# Binding a charged, greasy corner of a polyketide cyclase

The target was a polyketide cyclase from an unclassified member of Candidatus Omnitrophota, and the binder was a nanobody, a single antibody domain that makes contact mainly through three variable loops (CDR1 to CDR3). The site poses a mixed chemical problem. Acidic and basic side chains sit close together on it, so a charge placed well can find an opposite partner, while one placed badly faces its own kind. Between them lies a small greasy patch, and beside that runs a chain end whose exposed backbone can take part in hydrogen bonds.

Nothing here was tested at the bench: the structures are computed, and so is every effect on binding.

Target sequence: MSNHYHFVTRWRMEGEAAVVYDLLTDPLHYERWWRGPMLKVQELKAPDERGLNQTVCFQMKGGRLPYSLKWESRCIELNKPYYFVSEVNGDFFGKGAWTFKQDGPWVDITFDWDVRVQKPAIRYFSFLLRLFFVANHNWVMRTWQESLHRELIKISRTGS

Starting binder: QVQLQESGGGLVQTGGSLRLSCKASGRTSSIYFMAWSRQAPGKQREFVASIFWKSGTAYYSGSVKGRFTVSRDNAKETVYLQMNDLKPEDSAVYYCAADLYYPGSSRSGDDLYWGRGTQVTVSS

Computed backbone of the complex, before any changes:
Amino acid sequence: MSNHYHFVTRWRMEGEAAVVYDLLTDPLHYERWWRGPMLKVQELKAPDERGLNQTVCFQMKGGRLPYSLKWESRCIELNKPYYFVSEVNGDFFGKGAWTFKQDGPWVDITFDWDVRVQKPAIRYFSFLLRLFFVANHNWVMRTWQESLHRELIKISRTGS
Amino acid sequence: QVQLQESGGGLVQTGGSLRLSCKASGRTSSIYFMAWSRQAPGKQREFVASIFWKSGTAYYSGSVKGRFTVSRDNAKETVYLQMNDLKPEDSAVYYCAADLYYPGSSRSGDDLYWGRGTQVTVSS
């Protein structure tokens, strides 16, 4: 039984790819707009002049179970505003990749989360607990989408 | 606390150009984004443009996209609005706004800090 998970999530919302990119890469303001299951977001290392090597520590609730997931995400590749790729280590090990494609007034957003779960309590889950983990991931992504959409509307409608 | 002061307004002919400035003072290190809005007599205030303070990424209303450019200079704590190809319908009081980040804050657009405005009049 593999501890490997590969999720591909696709969003579509009105906006500009560059704005979405900035919202997803600015840990200083995550508390402002993304409040779902995230317990802590802390920048450990600022990006260099090219935006690389930005390192962020994430801590997230494990749903209704009495645990949390903690990992570090380091930006290893980017081309603003088209994509950025992070290498993750900690309770997750692998890569997360965001891709953005502008389609007129719409932006198509893809998140590719390709990781092994390294937390001992989760690593050897029964089939039912694995289904819960998948469902929890999908719920997290939906709440993230909703929060991002609200922030995009706020930024594009300031003073209206 | 942030205080905003607009300048650069005035009278200009149709097709002309004008550059507005907005100087920020006070706790400017907390600025998340800055914006320009405008209000013509008898009309509601409308969004013109916004810019992320850190990245400089900008967003425009449809009515000004392609004609107006917003920019910022973090060292001077100033945001600019370059207005080209001005039309009589661009005549309004232009307001600068700042949105600040505070830990734990959830903010609507009504929580902005506003300047006093600067008049732009475009004659035919």

Residues are numbered sequentially along each chain, not by an antibody scheme. On the target, the acids include Glu16, Asp22, Asp26, Glu31, Glu43 and Glu151, and the bases include Arg32, Arg35, Lys80 and Lys154. Val19, Leu23 and Ile155 form the greasy patch, and Thr158 to Ser160 belong to the chain end. "The parent" always means the best design so far, and a mutant replaced it only when predicted to be better.

## 1. Tyr59Phe/Asp99Leu

Once the Tyr59Phe/Asp99Leu mutant was considered, binding was expected to decrease relative to the parent, which was kept. In the parent, the binder's Tyr59, in CDR2, packed against the target's Glu16 and Ser156, and its Asp99, in CDR3, formed a salt bridge with the target's Arg32. The mutant could not be placed reliably, so its new contacts are unknown. Leucine carries no charge and cannot replace that salt bridge, which probably contributed, although the two mutations were not separated.

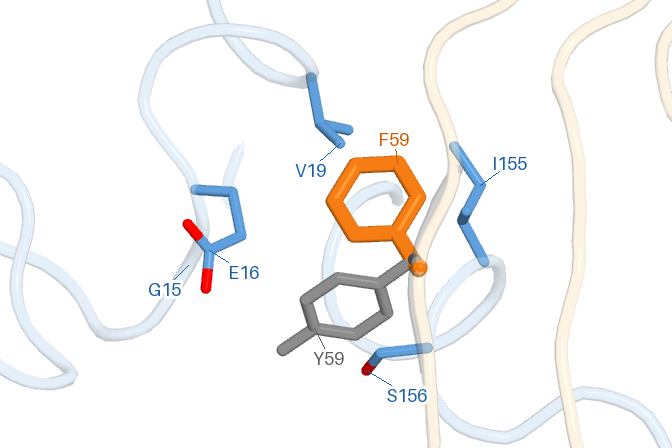
Close-up of Tyr59Phe, with the variant laid onto the earlier design's pose: old side chain gray, new one orange, and target residues Gly15, Glu16, Val19, Ile155 and Ser156 blue. In every panel, a dashed line is a polar contact in that particular model; the text counts only contacts that most of the models share.

## 2. Ser50Gly/Asp99Met

Ser50Gly/Asp99Met was likely a setback, and the parent stayed in place. The side chain of Ser50, in CDR2, had hydrogen-bonded to the backbone of the target's Ile155, while Asp99 again paired with Arg32. Glycine has no side chain to make the first contact, and methionine has no charge to make the second. Losing both is a plausible reason for the decline, but the model gave no dependable pose to confirm it, and neither mutation can be blamed alone.

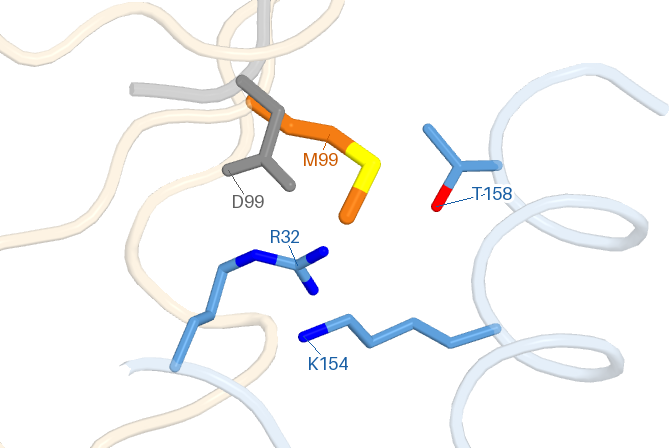
Close-up of Asp99Met, with target residues Arg32, Lys154 and Thr158.

## 3. Tyr59Gln/Asp99Leu

The Tyr59Gln/Asp99Leu mutant was predicted to bind the target less tightly than the parent, which again stood. At position 59 an aromatic ring that had packed on Glu16 and Ser156 gave way to a smaller, polar amide. At position 99 the acid facing Arg32 was once more replaced by a greasy side chain. The missing negative charge is the likelier common thread with the earlier leucine mutant, but the uncertain pose leaves the share of Tyr59Gln open.

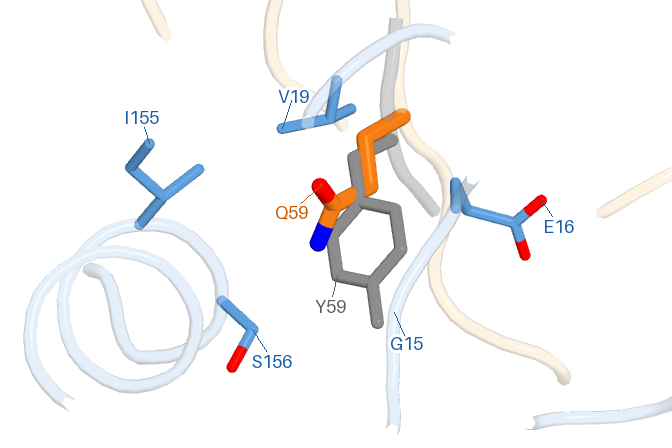
Close-up of Tyr59Gln, with target residues Gly15, Glu16, Val19, Ile155 and Ser156.

## 4. Ser50Thr

With Ser50Thr, binding was expected to decrease relative to the parent, so serine was retained. This was a single mutation, so the predicted loss belongs to it. Threonine keeps the hydroxyl group that serine used to reach the backbone of Ile155 but adds a methyl group. That extra bulk may have been poorly tolerated here, although the mutant's own contacts could not be modelled with confidence.

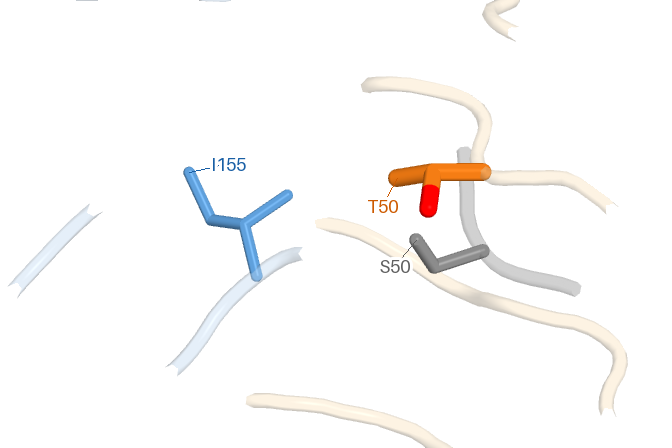
Close-up of Ser50Thr, with target residue Ile155.

## 5. Tyr32Asn

Tyr32Asn was likely a wash, and the parent, with its tyrosine, was carried on. Tyr32, in CDR1, had packed on the target's His29 and Arg32. Asn32 gave up that aromatic packing and hydrogen-bonded to His29 instead. Elsewhere, the binder's Asp99 came to pack on Lys154 and the backbone of its Ser105 hydrogen-bonded to Arg35, while its Tyr101 lost a hydrogen bond to Glu31. The gains and losses may simply have offset one another.

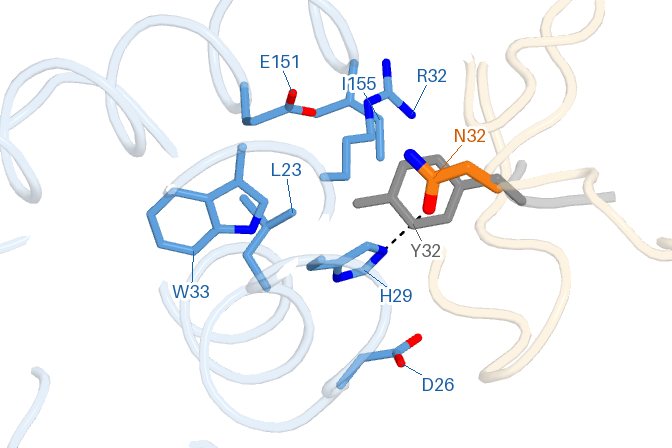
Close-up of Tyr32Asn, with target residues Leu23, Asp26, His29, Arg32, Trp33, Glu151 and Ile155.

## 6. Lys54Arg/Tyr59His

The Lys54Arg/Tyr59His mutant was predicted to bind the target more tightly than the parent, and it became the new parent. Lys54, in CDR2, had made only a glancing approach to the target's Asp26, whereas Arg54 formed salt bridges with both Asp26 and Glu43. His59 still packed on Glu16 and Ser156, as tyrosine had, and also hydrogen-bonded to both. Tyr32 now packed on Glu151 as well. The added polar and charged contacts fit an acidic stretch of the target, but the two mutations came together and the gain cannot be divided between them.

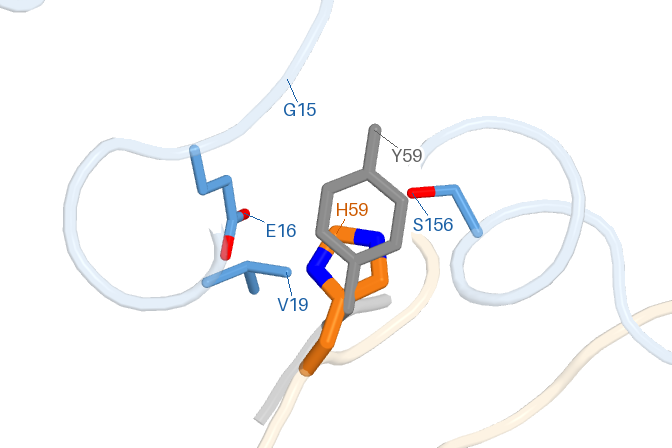
Close-up of Tyr59His, with target residues Gly15, Glu16, Val19 and Ser156.

## 7. Arg54Tyr

Once the Arg54Tyr mutant was considered, binding was expected to decrease sharply relative to the parent, so Arg54 stayed. The parent's arginine had been bridging Asp26 and Glu43. Tyrosine is neutral at ordinary pH and cannot form those salt bridges, which is the probable reason for so large a predicted loss. No trustworthy pose emerged to show where the new ring would go.

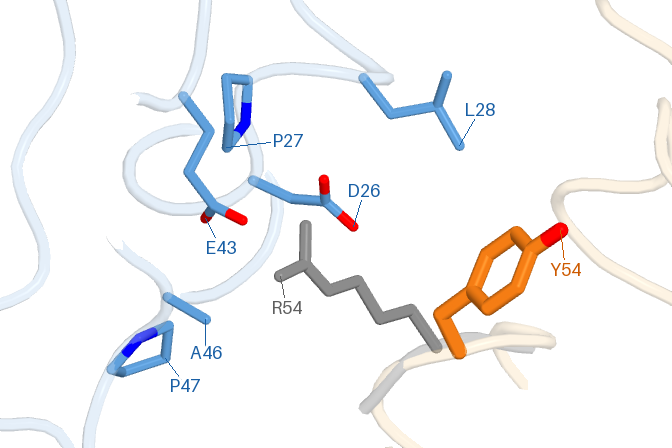
Close-up of Arg54Tyr, with the variant laid onto the earlier design's pose and target residues Asp26, Pro27, Leu28, Glu43, Ala46 and Pro47.

## 8. Asp99Glu

Asp99Glu was likely a large improvement, and Glu99 was carried forward. Aspartate had formed a salt bridge with Arg32 alone, while glutamate paired with both Arg32 and Lys154. The negative charge was the same but sat on a longer side chain, which probably let it serve two basic partners. Nearby, the binder's Ser108 gained a backbone-to-backbone hydrogen bond with Arg32 and packed on the target's Trp33. One less welcome change brought the binder's Arg107 close to the like-charged Arg35.

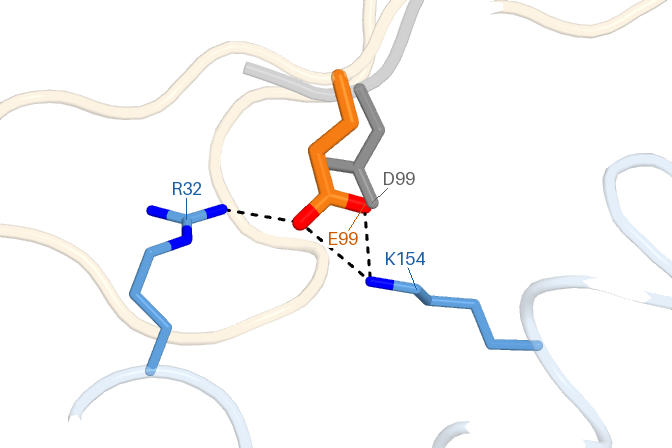
Close-up of Asp99Glu, with target residues Arg32 and Lys154.

## 9. Phe33Arg/Ser108Asp

The Phe33Arg/Ser108Asp mutant was predicted to bind the target less tightly than the parent, which was kept. Phe33, in CDR1, had packed on Lys154 and Thr158; Arg33 packed on Ile155 and hydrogen-bonded to Thr158. In CDR3, Ser108 had touched Trp33 and hydrogen-bonded to Arg32, Glu151 and Lys154, whereas Asp108 formed a single salt bridge with Arg35. Tyr32 also lost its contacts with Glu151, and Ser50 its bond to the backbone of Ile155. One new salt bridge may not have repaid these losses, and the pair leaves the responsible mutation unresolved.

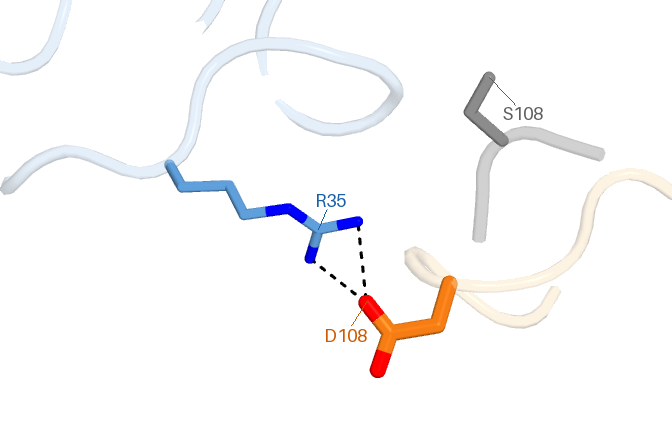
Close-up of Ser108Asp, with the old binder laid onto the new pose and target residue Arg35.

## 10. Phe33Arg/Ala97Pro

With Phe33Arg/Ala97Pro, binding was expected to stay level with the parent, and neither mutation was adopted. Arg33 packed on Ile155 and Thr158 and hydrogen-bonded to Thr158. Ala97, in CDR3, had just brushed Thr158, and Pro97 made no lasting contact. The side chain of the binder's Ser37 moved its hydrogen bond from the backbone of Thr158 to that of Gly159, and Tyr101 gained a bond to Glu31, but Tyr32 again lost Glu151. The exchange looks roughly balanced.

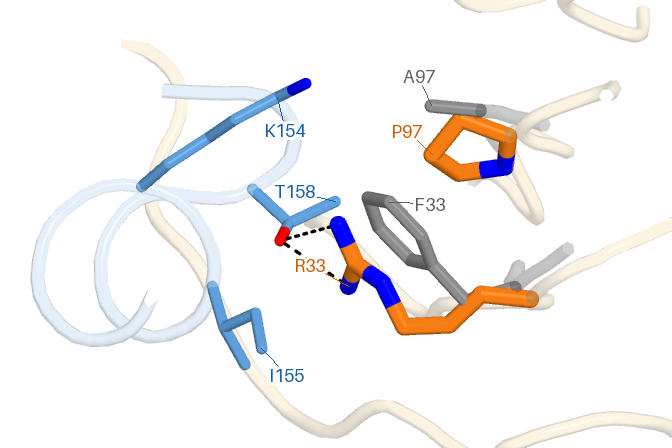
Close-up of Phe33Arg/Ala97Pro, with target residues Lys154, Ile155 and Thr158.

## 11. Trp53Phe/Ser108Asp

Trp53Phe/Ser108Asp was likely a severe setback, and the parent was retained. Trp53, in CDR2, had no steady contact with the target, so the interface offers no direct reason for its replacement to matter. Ser108 did have contacts to lose, with Arg32, Trp33, Glu151 and Lys154. With no reliable pose for the mutant, the contacts do not explain the size of the drop or show which mutation caused it.

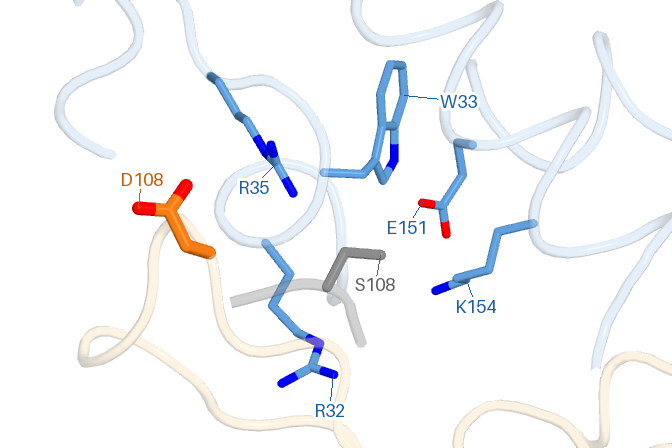
Close-up of Ser108Asp, with the variant laid onto the earlier design's pose and target residues Arg32, Trp33, Arg35, Glu151 and Lys154.

## 12. Asp110Ser

The Asp110Ser mutant was predicted to bind the target far less tightly than the parent, so the aspartate remained. Asp110 lies late in CDR3 and made no steady contact with the target. The mutation removed a negative charge and shortened the side chain, but the contacts do not reveal why that should be so costly, and the mutant's pose was too uncertain to help.

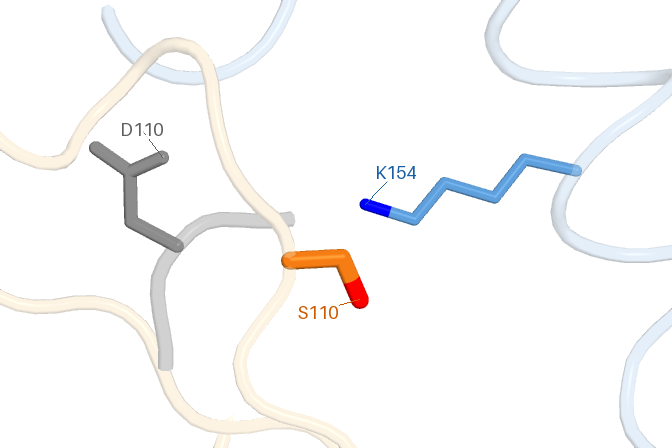
Close-up of Asp110Ser, with target residue Lys154.

## 13. Phe33Arg/Pro103Ser

Once the Phe33Arg/Pro103Ser mutant was considered, binding was expected to increase relative to the parent, and both mutations were carried forward. Arg33 replaced packing on Lys154 and Thr158 with packing on Ile155 and a hydrogen bond to Thr158. Position 103, in CDR3, lacked a steady target contact before and after. Glu99 gained a hydrogen bond to His29, though it also came near the like-charged Glu151, and Tyr101 gained one to Asp26. Tyr32 lost Glu151, and Ser50 lost the Ile155 backbone. The new polar contacts may outweigh those losses, but the gain belongs to the pair.

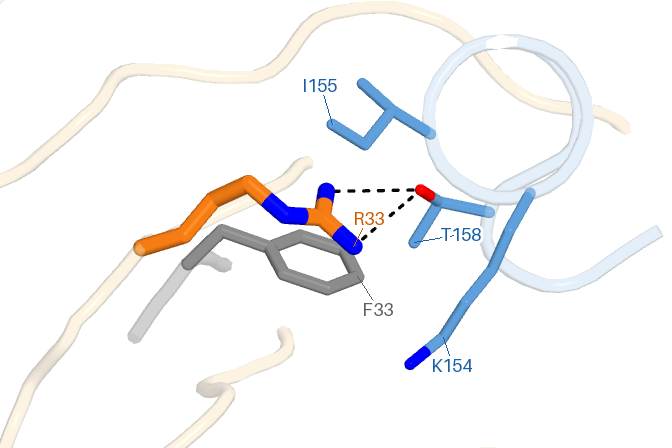
Close-up of Phe33Arg, with target residues Lys154, Ile155 and Thr158.

## 14. Trp53Phe/Ser108Asp

Trp53Phe/Ser108Asp was likely a wash in this new setting, and the parent was unchanged. Neither position had a steady target contact in this parent, and neither gained one, which may be why so little changed. The binder's Phe52 did lose packing on Asp22 and Leu23, without a clear predicted penalty. The same pair had looked much worse in the earlier parent, so its effect appears to depend on the surrounding design.

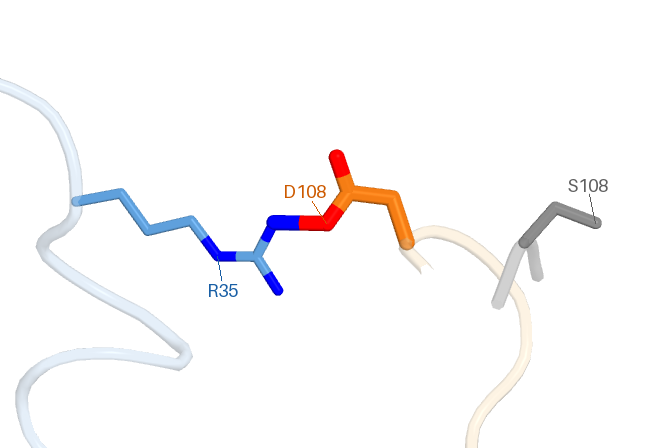
Close-up of Ser108Asp, with the old binder laid onto the new pose and target residue Arg35.

## 15. Ser108Asp

The Ser108Asp mutant was predicted to bind the target about as tightly as the parent, and serine was kept. Made alone, the mutation put a negative charge at a position with no steady target contact, and the aspartate found none either. With no partner in reach, the charge probably had little to act on.

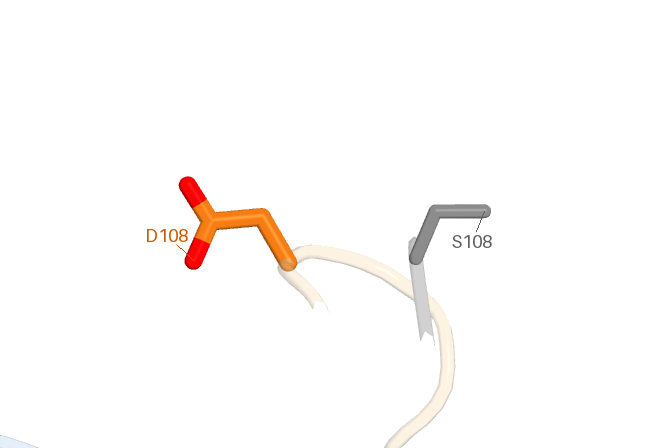
Close-up of Ser108Asp, with no target residue close enough to be drawn.

## The design that emerged

The best design overall was the Phe33Arg/Pro103Ser mutant, which also carried Lys54Arg, Tyr59His and Asp99Glu. It was predicted to bind far better than the starting binder.

Final binder: QVQLQESGGGLVQTGGSLRLSCKASGRTSSIYRMAWSRQAPGKQREFVASIFWRSGTAHYSGSVKGRFTVSRDNAKETVYLQMNDLKPEDSAVYYCAAELYYSGSSRSGDDLYWGRGTQVTVSS

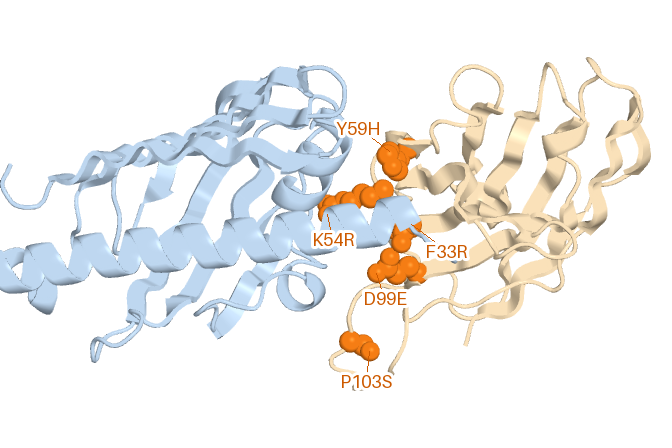
The whole final complex, with the target pale blue, the binder pale orange, and the side chains that differ from the start shown as orange spheres.

## What this target wants from a binder

The predictions most clearly favor a long acid at position 99. Glutamate, reaching both Arg32 and Lys154, brought a large gain on its own, while leucine and methionine appeared only in losing pairs. An uncharged side chain there is best avoided.

Position 54 appears to want arginine, facing Asp26 and Glu43. Replacing it with tyrosine was costly, though the original gain over lysine was shared with Tyr59His. Histidine at 59 suits the neighborhood of Glu16, but its separate value is unproven, as is the harm from phenylalanine or glutamine.

At position 50, small serine is the safer choice: threonine alone was predicted to be worse. Its hydrogen bond to Ile155 is not indispensable, however, since the final design lacks it. Arginine at 33 can pack on Ile155 and bond to Thr158, but its outcome varied with its companion mutation.

Other contacts frame the site without having been varied. Phe52 covers the greasy patch of Val19, Leu23 and Ile155, Phe47 and Ser37 hold the chain end, and Lys65 pairs with Glu16. Keeping them is reasonable, not proven necessary.

Lack of contact does not make a position free to change. Asp110 touched nothing steadily, yet replacing it with serine was predicted to be very costly. Aspartate at 108 offered no predicted benefit in any setting. Overall, the predictions favor matching each charge to an opposite partner within reach, and rechecking a mutation when its surroundings change.